# Reviewing a nanobody against a SiaC family protein

The surface this nanobody covers is made mostly of β-strands, where a patch of valine and isoleucine side chains lies among glutamates, glutamines and other polar residues. It belongs to a SiaC family regulatory phosphoprotein domain-containing protein from Cytophagales. Every structure and every effect on binding described here is predicted by computation, not measured.

Target sequence: MLRPLHLERKPDTPAVKFDLNGTLSVAGRSLPENAESFYKPLIDWVDRYADTAEPAVTVLTIELEYFNSSSVKQILMILLKLEELHRKEGKEVQVIWSYNQDDELMEMKGREMESLIDLPFSMQAYSL

Starting nanobody: QVQLVESGGGLVQAGDSLRVSCAGSGFTFLLYFMGWFRQAPGKEREFVASILPSGTAYYADSVRGRFTISRDNAESMMYLQMNSLKPEDTAVYYCAAIRIGRKITVGGGGFDYWGQGTQVTVSS

Computed backbone of the complex, before any changes:
């Protein structure tokens, strides 16, 4: 039985809130010493969720202040699993990419992610 | 069709707290950015707060630290808890919504759907 996945925020790893009602979020900083190890439970969770999801709508919010190059592939794998869900009849996935308005690099990274997958992105700039 | 109905406004004294609510119907609440705006007599409508489906909130500088926006996606409700109210907070408060996937900016320009408003009056 799939259960919600909640991880607390730490200085070098993001908070994670993956709920069965279709609300998914990753927030904070992603600088894991081993990105594959940190993200494996997230990817496994999303894979099972995409197979068994009951809600018609899933919204993933990415609110990363910073992430390293080793996290890029892991985040992309999460997005690719949700793309599979988005393609199922009666299912919709939306991505919110939230970034500091003064962080041109993070904006660019979000647009690069958007370009690599077939999911609708909403680019949300914020100020501190 | 999208419907937004505010409630909970009233008359309070400076320093008091008040909670206003917004009930949404006719749409899938999770797919919408939600926000609060306010309009004082003779002034333009101004942004107060907005909230993502995830619960992440953004605030105008004038209310930061005093107001808290929240949403209950299961009940299709949004709330604004207003603490330490000042006479300058007197306004009609509007609930607003826009579907995610539409382009918006921080500060909330371009919301498509609006409630009727609820009056908040703060006496000195």
């Amino acid at each position: 039985m799939l259960r919600p996945l909640h991880l607390e925020r730490k200085p070098d790893t993001p908070a994670v809130k993956f709920d069965l009602n279709g609300t998914l979020s990753v927030a904070g900083r992603s600088l894991p010493e081993n990105a594959e190890s940190f993200y494996k439970p997230l990817i496994d969770w999303v894979d099972r969720y995409a197979d068994t999801a009951e809600p018609a709508v899933t919204v993933l919010t990415i609110e990363l202040e910073y992430f390293n190059s080793s996290s890029v592939k892991q985040i992309l794998m999460i997005l690719l699993k949700l793309e599979e869900l988005h393609r199922k009849e009666g299912k919709e996935v939306q991505v919110i990419w939230s970034y500091n308005q003064d962080d041109e690099l993070m904006e660019m990274k979000g647009r690069e992610m958007e370009s690599l997958i077939d999911l609708p992105f909403s680019m949300q700039a914020y100020s501190l | 069709q999208v419907q937004l109905v505010e409630s909970g406004g009233g008359l309070v004294q400076a320093g008091d707290s008040l909670r206003v609510s917004c009930a949404g119907s006719g749409f899938t609440f999770l797919l919408y950015f939600m926000g609060w705006f306010r309009q004082a007599p003779g002034k333009e409508r101004e942004f107060v707060a907005s909230i993502l489906p995830s619960g992440t909130a953004y605030y105008a500088d004038s209310v930061r630290g005093r107001f808290t926006i929240s949403r209950d996606n299961a009940e299709s409700m949004m709330y604004l808890q207003m603490n330490s109210l000042k006479p300058e907070d007197t306004a009609v408060y509007y609930c607003a919504a826009i579907r995610i996937g539409r382009k918006i900016t921080v500060g909330g320009g371009g919301f498509d759907y609006w409630g009727q408003g609820t009056q908040v009056t703060v006496s000195s």

Residues are numbered sequentially along each chain, not by an antibody scheme. At the start, binder residues L30, L31 and F33 in CDR1, P53 in CDR2 and I100 in CDR3 cover the hydrophobic patch of target V57, V59 and I96. Binder S54 and T56 hydrogen-bond to target E63, binder Y58 hydrogen-bonds to target S98, and binder R99 pairs with target E92. Each step makes one mutation in the current lead, the best design so far, and is judged against it.

## Step 1: L30E

L30E, in CDR1, is predicted to diminish binding sharply. The leucine rests against target V57 and V59, whereas the glutamate variant cannot be placed reliably on the target. A likely reason is the cost of taking a carboxylate out of water and setting it beside two valines that offer it no polar partner.

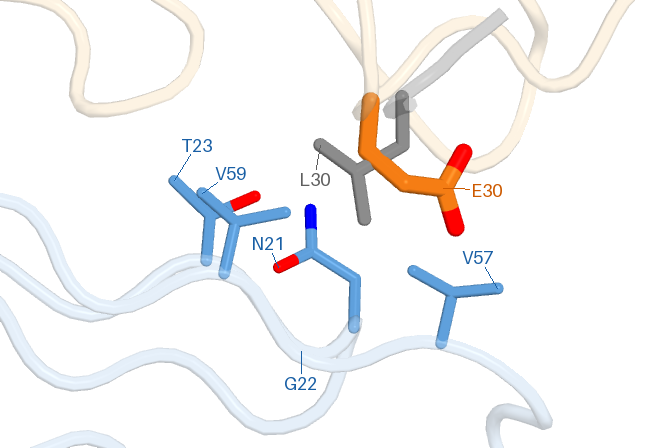
L30E is shown with the old side chain in gray, the new one in orange, and target residues including G22, V57 and V59 in blue. These views use one predicted model apiece and draw its polar contacts as dashes; a bond that most other predictions lack is treated as absent in the text.

## Step 2: S54T

In CDR2, S54T is predicted to diminish binding. The serine touches target T61 and hydrogen-bonds to target E63, and no dependable complex emerges with threonine. Since the hydroxyl is retained, the added methyl group may crowd the site or turn that hydroxyl away from its partner.

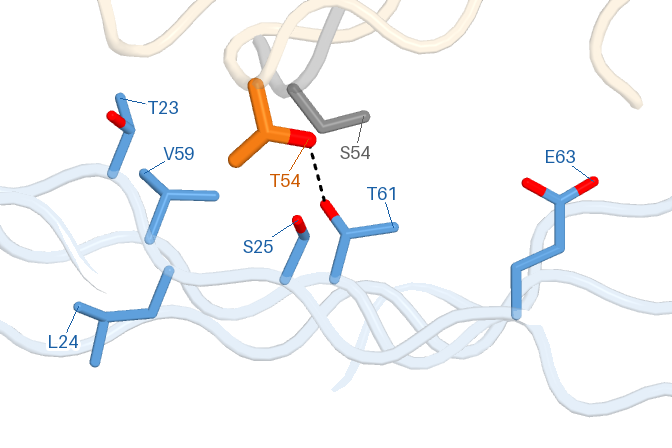
Binder S54T appears with target residues including S25, T61 and E63.

## Step 3: R99D

Reversing a CDR3 charge with R99D is predicted to diminish binding. The arginine forms a salt bridge with target E92, while the position of the mutant nanobody is uncertain. Aspartate is shorter and shares the glutamate's negative charge, so it presumably forfeits that attraction. The starting design remains the current lead.

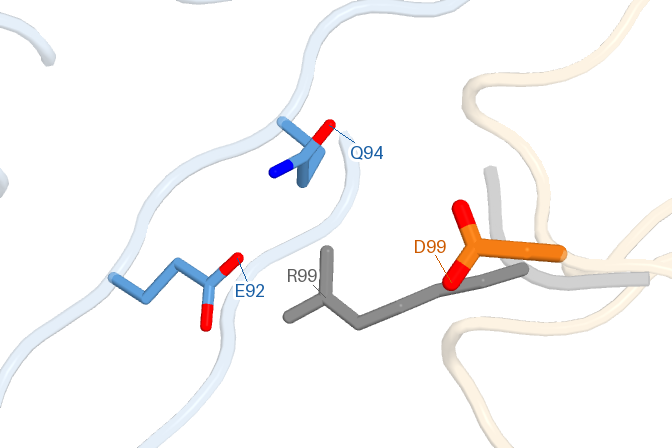
Binder R99D is drawn beside target E92 and Q94.

## Step 4: L52I

L52I, in CDR2, is predicted to boost binding and is carried forward. Leucine lies against target Q124, whereas isoleucine only grazes target T61 and E63. Elsewhere, binder F33 gains a contact with target Q124 as binder I104 loses one, and binder T28 reaches target V57. Because the isoleucine itself touches so little, the benefit may come from how its branched shape settles the neighboring loops.

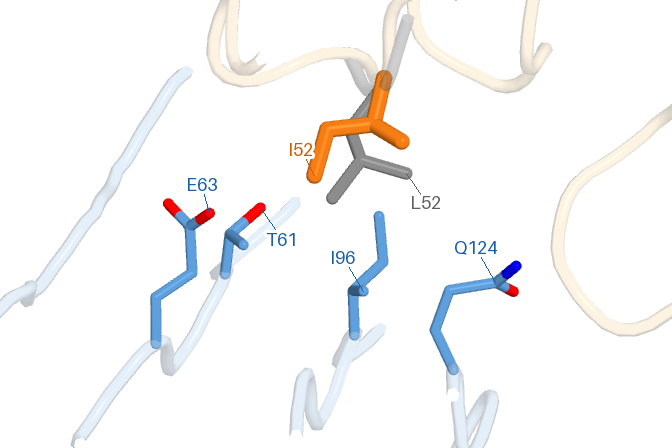
Binder L52I is shown among target T61, E63, I96 and Q124.

## Step 5: S54K

The CDR2 mutation S54K is predicted to diminish binding greatly. Serine's contact with target T61 and hydrogen bond to target E63 give way to a model with no well-defined binding position. Lysine could in principle pair with the glutamate, but it is probably too long for a site that a short hydroxyl group already reaches.

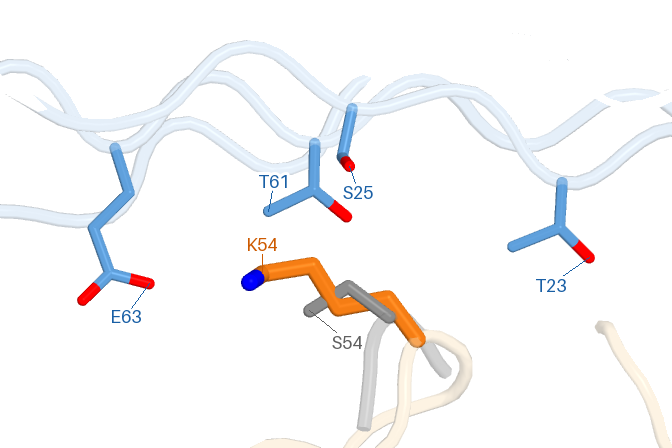
Binder S54K appears with target T23, S25, T61 and E63.

## Step 6: L30F

Placing an aromatic ring in CDR1 with L30F is predicted to diminish binding severely. In the current lead the leucine fits against target G22, V57 and V59, and with phenylalanine the complex is no longer modelled with confidence. Taken with L30E, this suggests that the site selects for size and shape as well as hydrophobicity.

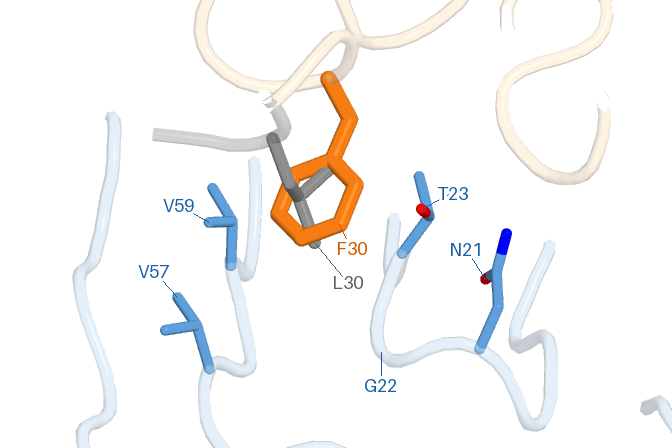
Binder L30F is drawn with target residues including G22, V57 and V59.

## Step 7: S54N

S54N is predicted to diminish binding. The asparagine keeps this CDR2 position in contact with target T61 and also reaches target S25, but it lacks serine's hydrogen bond to target E63. The added contact apparently does not make up for a poorer fit of the larger polar group.

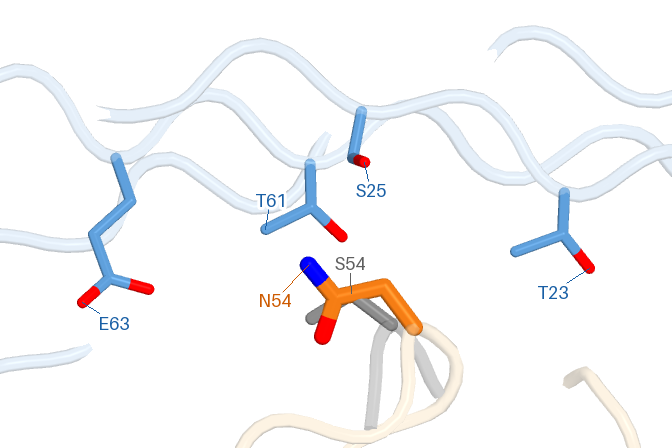
Binder S54N is shown near target T23, S25, T61 and E63.

## Step 8: S54G

Removing the side chain with S54G is predicted to diminish binding by a wide margin. Glycine has nothing to replace serine's side-chain interactions with target T61 and E63, and the variant finds no convincing placement. It may also loosen CDR2, so being small does not seem sufficient here.

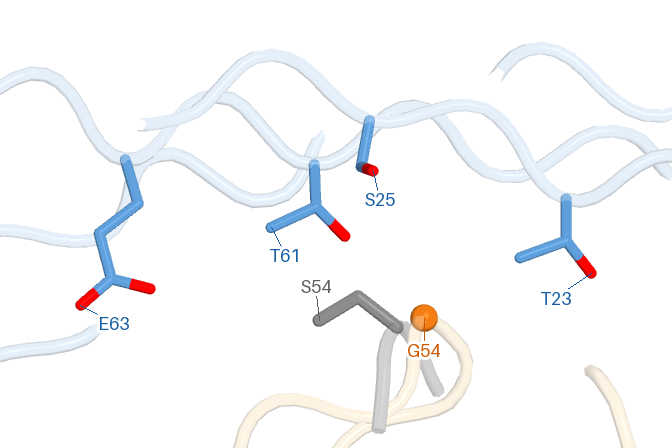
The site of binder S54G appears with target T23, S25, T61 and E63.

## Step 9: F33R

In CDR1, F33R is predicted to diminish binding strongly. The phenyl ring lies against target I96 and Q124, while the arginine variant gives no trustworthy arrangement. A flexible, charged side chain is probably a poor cover for the nonpolar isoleucine.

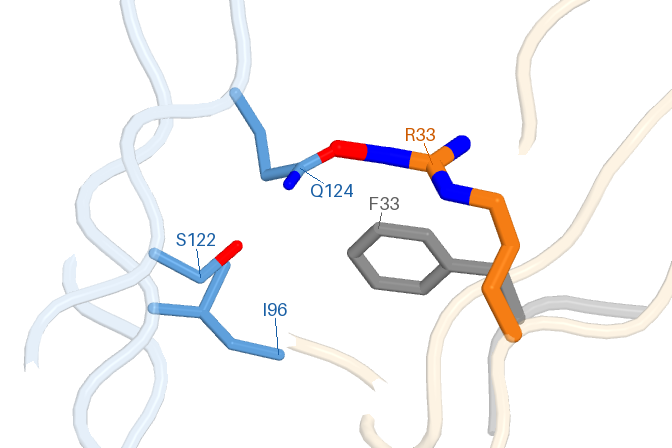
Binder F33R is drawn beside target I96, S122 and Q124.

## Step 10: F33W

F33W, which enlarges the same ring, is predicted to diminish binding sharply. Tryptophan still touches target Q124 but loses target I96. Binder L30 also parts from target G22, and binder S54 loses its hydrogen bond to target E63. Losses in two loops suggest that the bulkier ring shifts the way the nanobody sits.

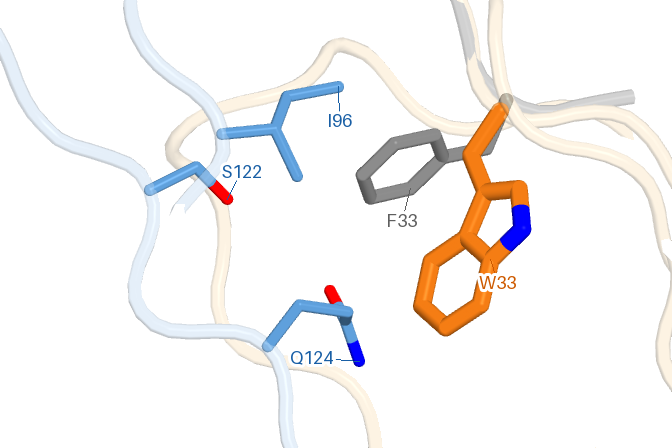
Binder F33W is shown with target I96, S122 and Q124.

## Step 11: G107T

G107T, in CDR3, is predicted to boost binding, and it joins L52I in the current lead. Neither glycine nor threonine touches the target consistently at this stage, and the hydrogen bond from binder S54 to target E63 is lost. The contacts therefore do not explain the gain. Threonine may restrict a flexible loop, but that is conjecture.

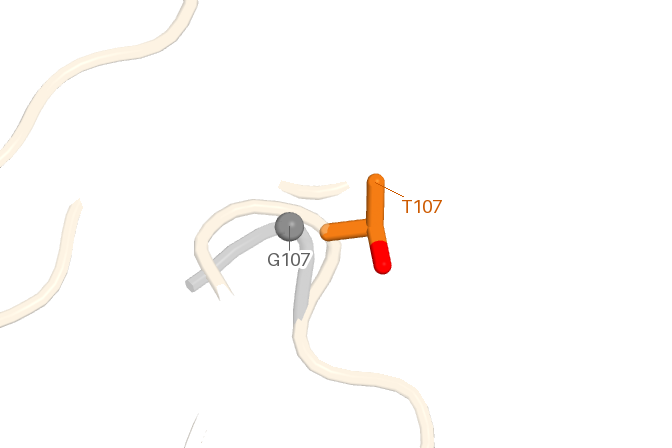
Binder G107T is shown with no target residue close enough to be drawn.

## Step 12: S54P

Introducing proline into CDR2 with S54P is predicted to diminish binding greatly. The serine now simply rests against target T61, yet replacing it leaves the binding position unresolved. Proline removes both the hydroxyl and the backbone NH, and its ring may force the loop into an unsuitable shape.

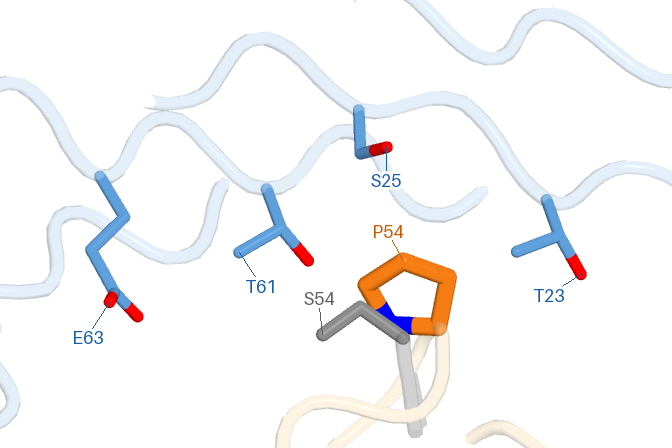
Binder S54P appears beside target T23, S25, T61 and E63.

## Step 13: S54N with G107T present

Made in the updated lead, S54N is again predicted to diminish binding. Asparagine touches target S25 and T61, where serine touches only the latter. Meanwhile binder T56 loses its hydrogen bond to target E63, and binder T28 leaves target V57. The serine has no hydrogen bond to the target to lose this time, which suggests that asparagine also disturbs its surroundings.

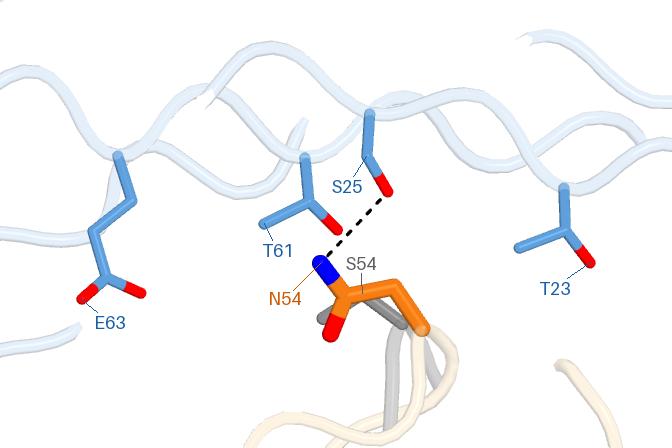
Binder S54N is drawn with target T23, S25, T61 and E63.

## Step 14: L31F

The CDR1 mutation L31F is predicted to diminish binding severely. The leucine nestles against target V57, E92 and Q94, and the phenylalanine variant has no reliable fit. A rigid, flat ring may be unable to occupy the space that suits a branched aliphatic chain.

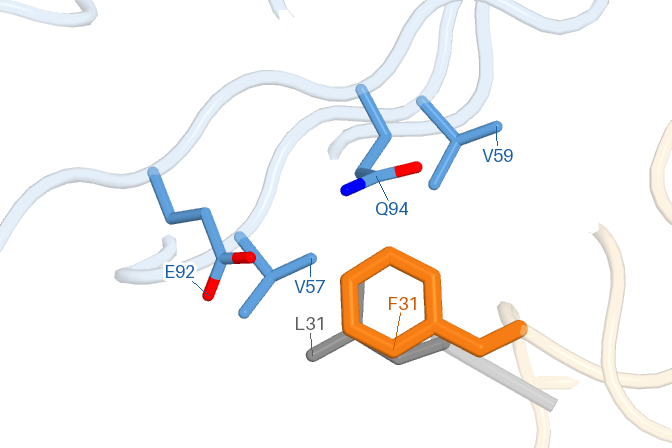
Binder L31F is shown among target V57, V59, E92 and Q94.

## Step 15: Y58R

Y58R, in CDR2, is predicted to leave binding essentially unchanged. In the current lead the tyrosine leans on target Y126, without its initial hydrogen bond to target S98, and arginine makes the same contact. Its flat guanidinium group can plausibly stand in for a ring against an aromatic neighbor. The tyrosine is retained.

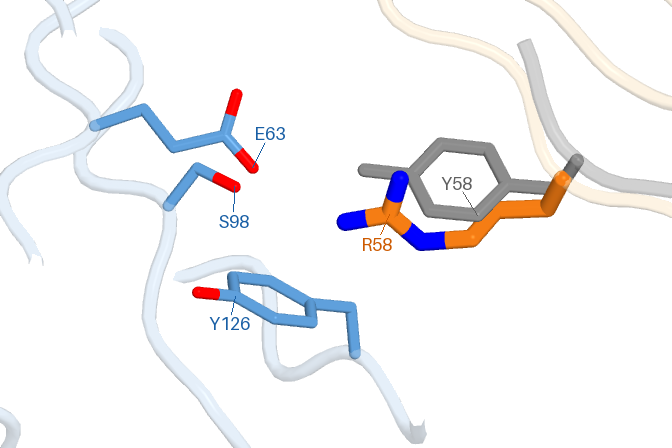
Binder Y58R appears with target E63, S98 and Y126.

## Step 16: L31Y

L31Y is predicted to diminish binding strongly. Leucine's contacts with target V57, E92 and Q94 are replaced by a complex too uncertain to interpret. Tyrosine's hydroxyl brings no evident rescue despite the polar residues nearby, so the ring it shares with phenylalanine is the likely problem for CDR1.

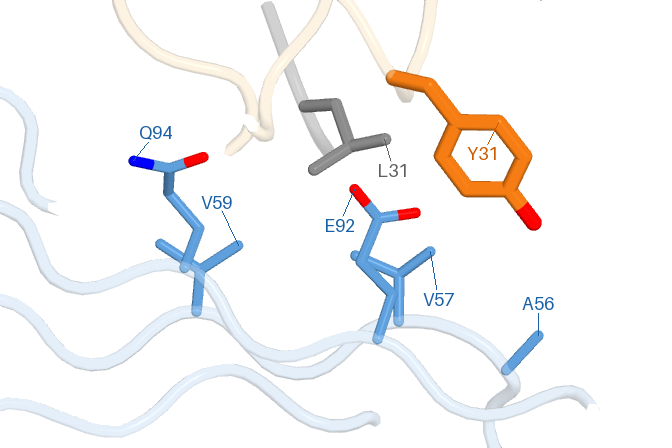
Binder L31Y is drawn with target residues including V57, E92 and Q94.

## Step 17: T105N

In CDR3, T105N is predicted to boost binding greatly, and it is kept. Threonine has no consistent contact with the target, whereas asparagine hydrogen-bonds to target Q101 and S127 and lies against target A125 and Y126. Its amide reaches farther and can both donate and accept hydrogen bonds, which probably anchors CDR3 near the target's C-terminus.

Other contacts shift too. Binder I52 meets target Q124, and hydrogen bonds return from binder S54 to target E63 and from binder Y58 to target S98. Binder T28 and L30 lose target V57, and binder P53 loses target V59, but the gains appear to outweigh these losses.

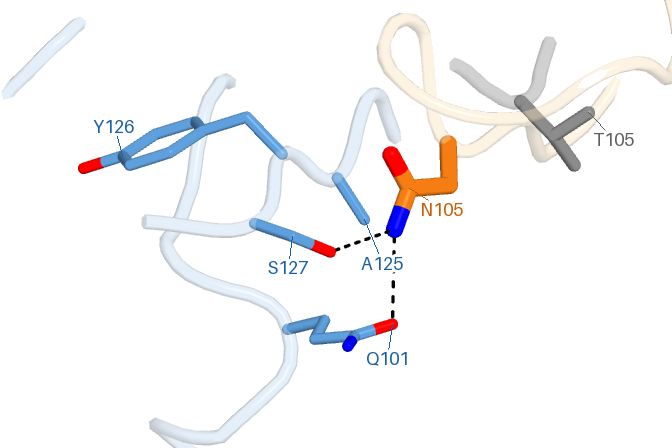
Binder T105N is shown with target Q101, A125, Y126 and S127.

## The design with L52I, G107T and T105N

The best design carries L52I, G107T and T105N, and it is predicted to bind far better than the starting nanobody.

Final sequence: QVQLVESGGGLVQAGDSLRVSCAGSGFTFLLYFMGWFRQAPGKEREFVASIIPSGTAYYADSVRGRFTISRDNAESMMYLQMNSLKPEDTAVYYCAAIRIGRKINVTGGGFDYWGQGTQVTVSS

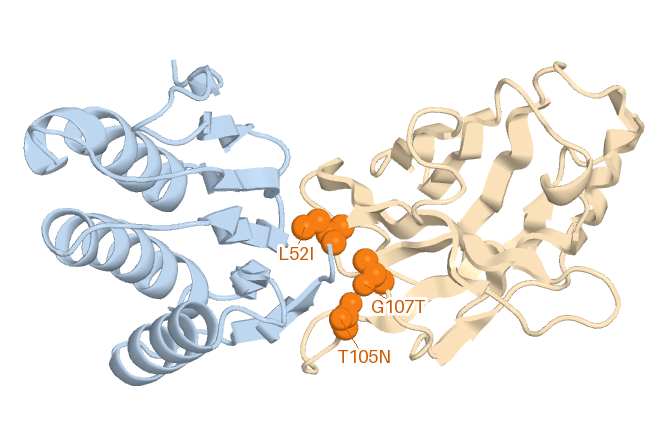
The whole final complex has the target in pale blue, the binder in pale orange, and the side chains changed by L52I, T105N and G107T as orange spheres.

The interface is modelled with confidence, and CDR3 now runs along the target's last strand. Backbone-to-backbone hydrogen bonds join binder I104 to target M123 and A125, and binder V106 to target A125, much as in a β-sheet. The backbone of binder G101 hydrogen-bonds to target S122, and binder K103 forms a salt bridge with target E107. Binder T107, which had no steady partner when introduced, now touches target Y126 and hydrogen-bonds to target S127.

## What this target wants from a binder

The predictions favor closely fitting nonpolar side chains over target V57, V59 and I96: leucines at binder positions 30 and 31 and phenylalanine at 33. Binder P53 and I100 complete this cover, though neither is varied. Isoleucine is preferred to leucine at binder position 52, perhaps through its effect on nearby residues.

Around that patch, they favor serine at binder position 54, which shares target E63 with binder T56, and arginine over aspartate at binder position 99, opposite target E92. Binder position 58 accepts either tyrosine or arginine against target Y126. The largest predicted gain comes from asparagine at binder position 105, tested only with threonine already at 107, in a CDR3 that pairs with the target's last strand.

The changes to avoid, according to these predictions, are a charge like those tried at binder positions 30 and 33, larger aromatic side chains at 30, 31 or 33, and an acid at 99. Binder position 54 is best left as serine, since the longer, branched, cyclic and absent side chains tried there are all predicted to diminish binding.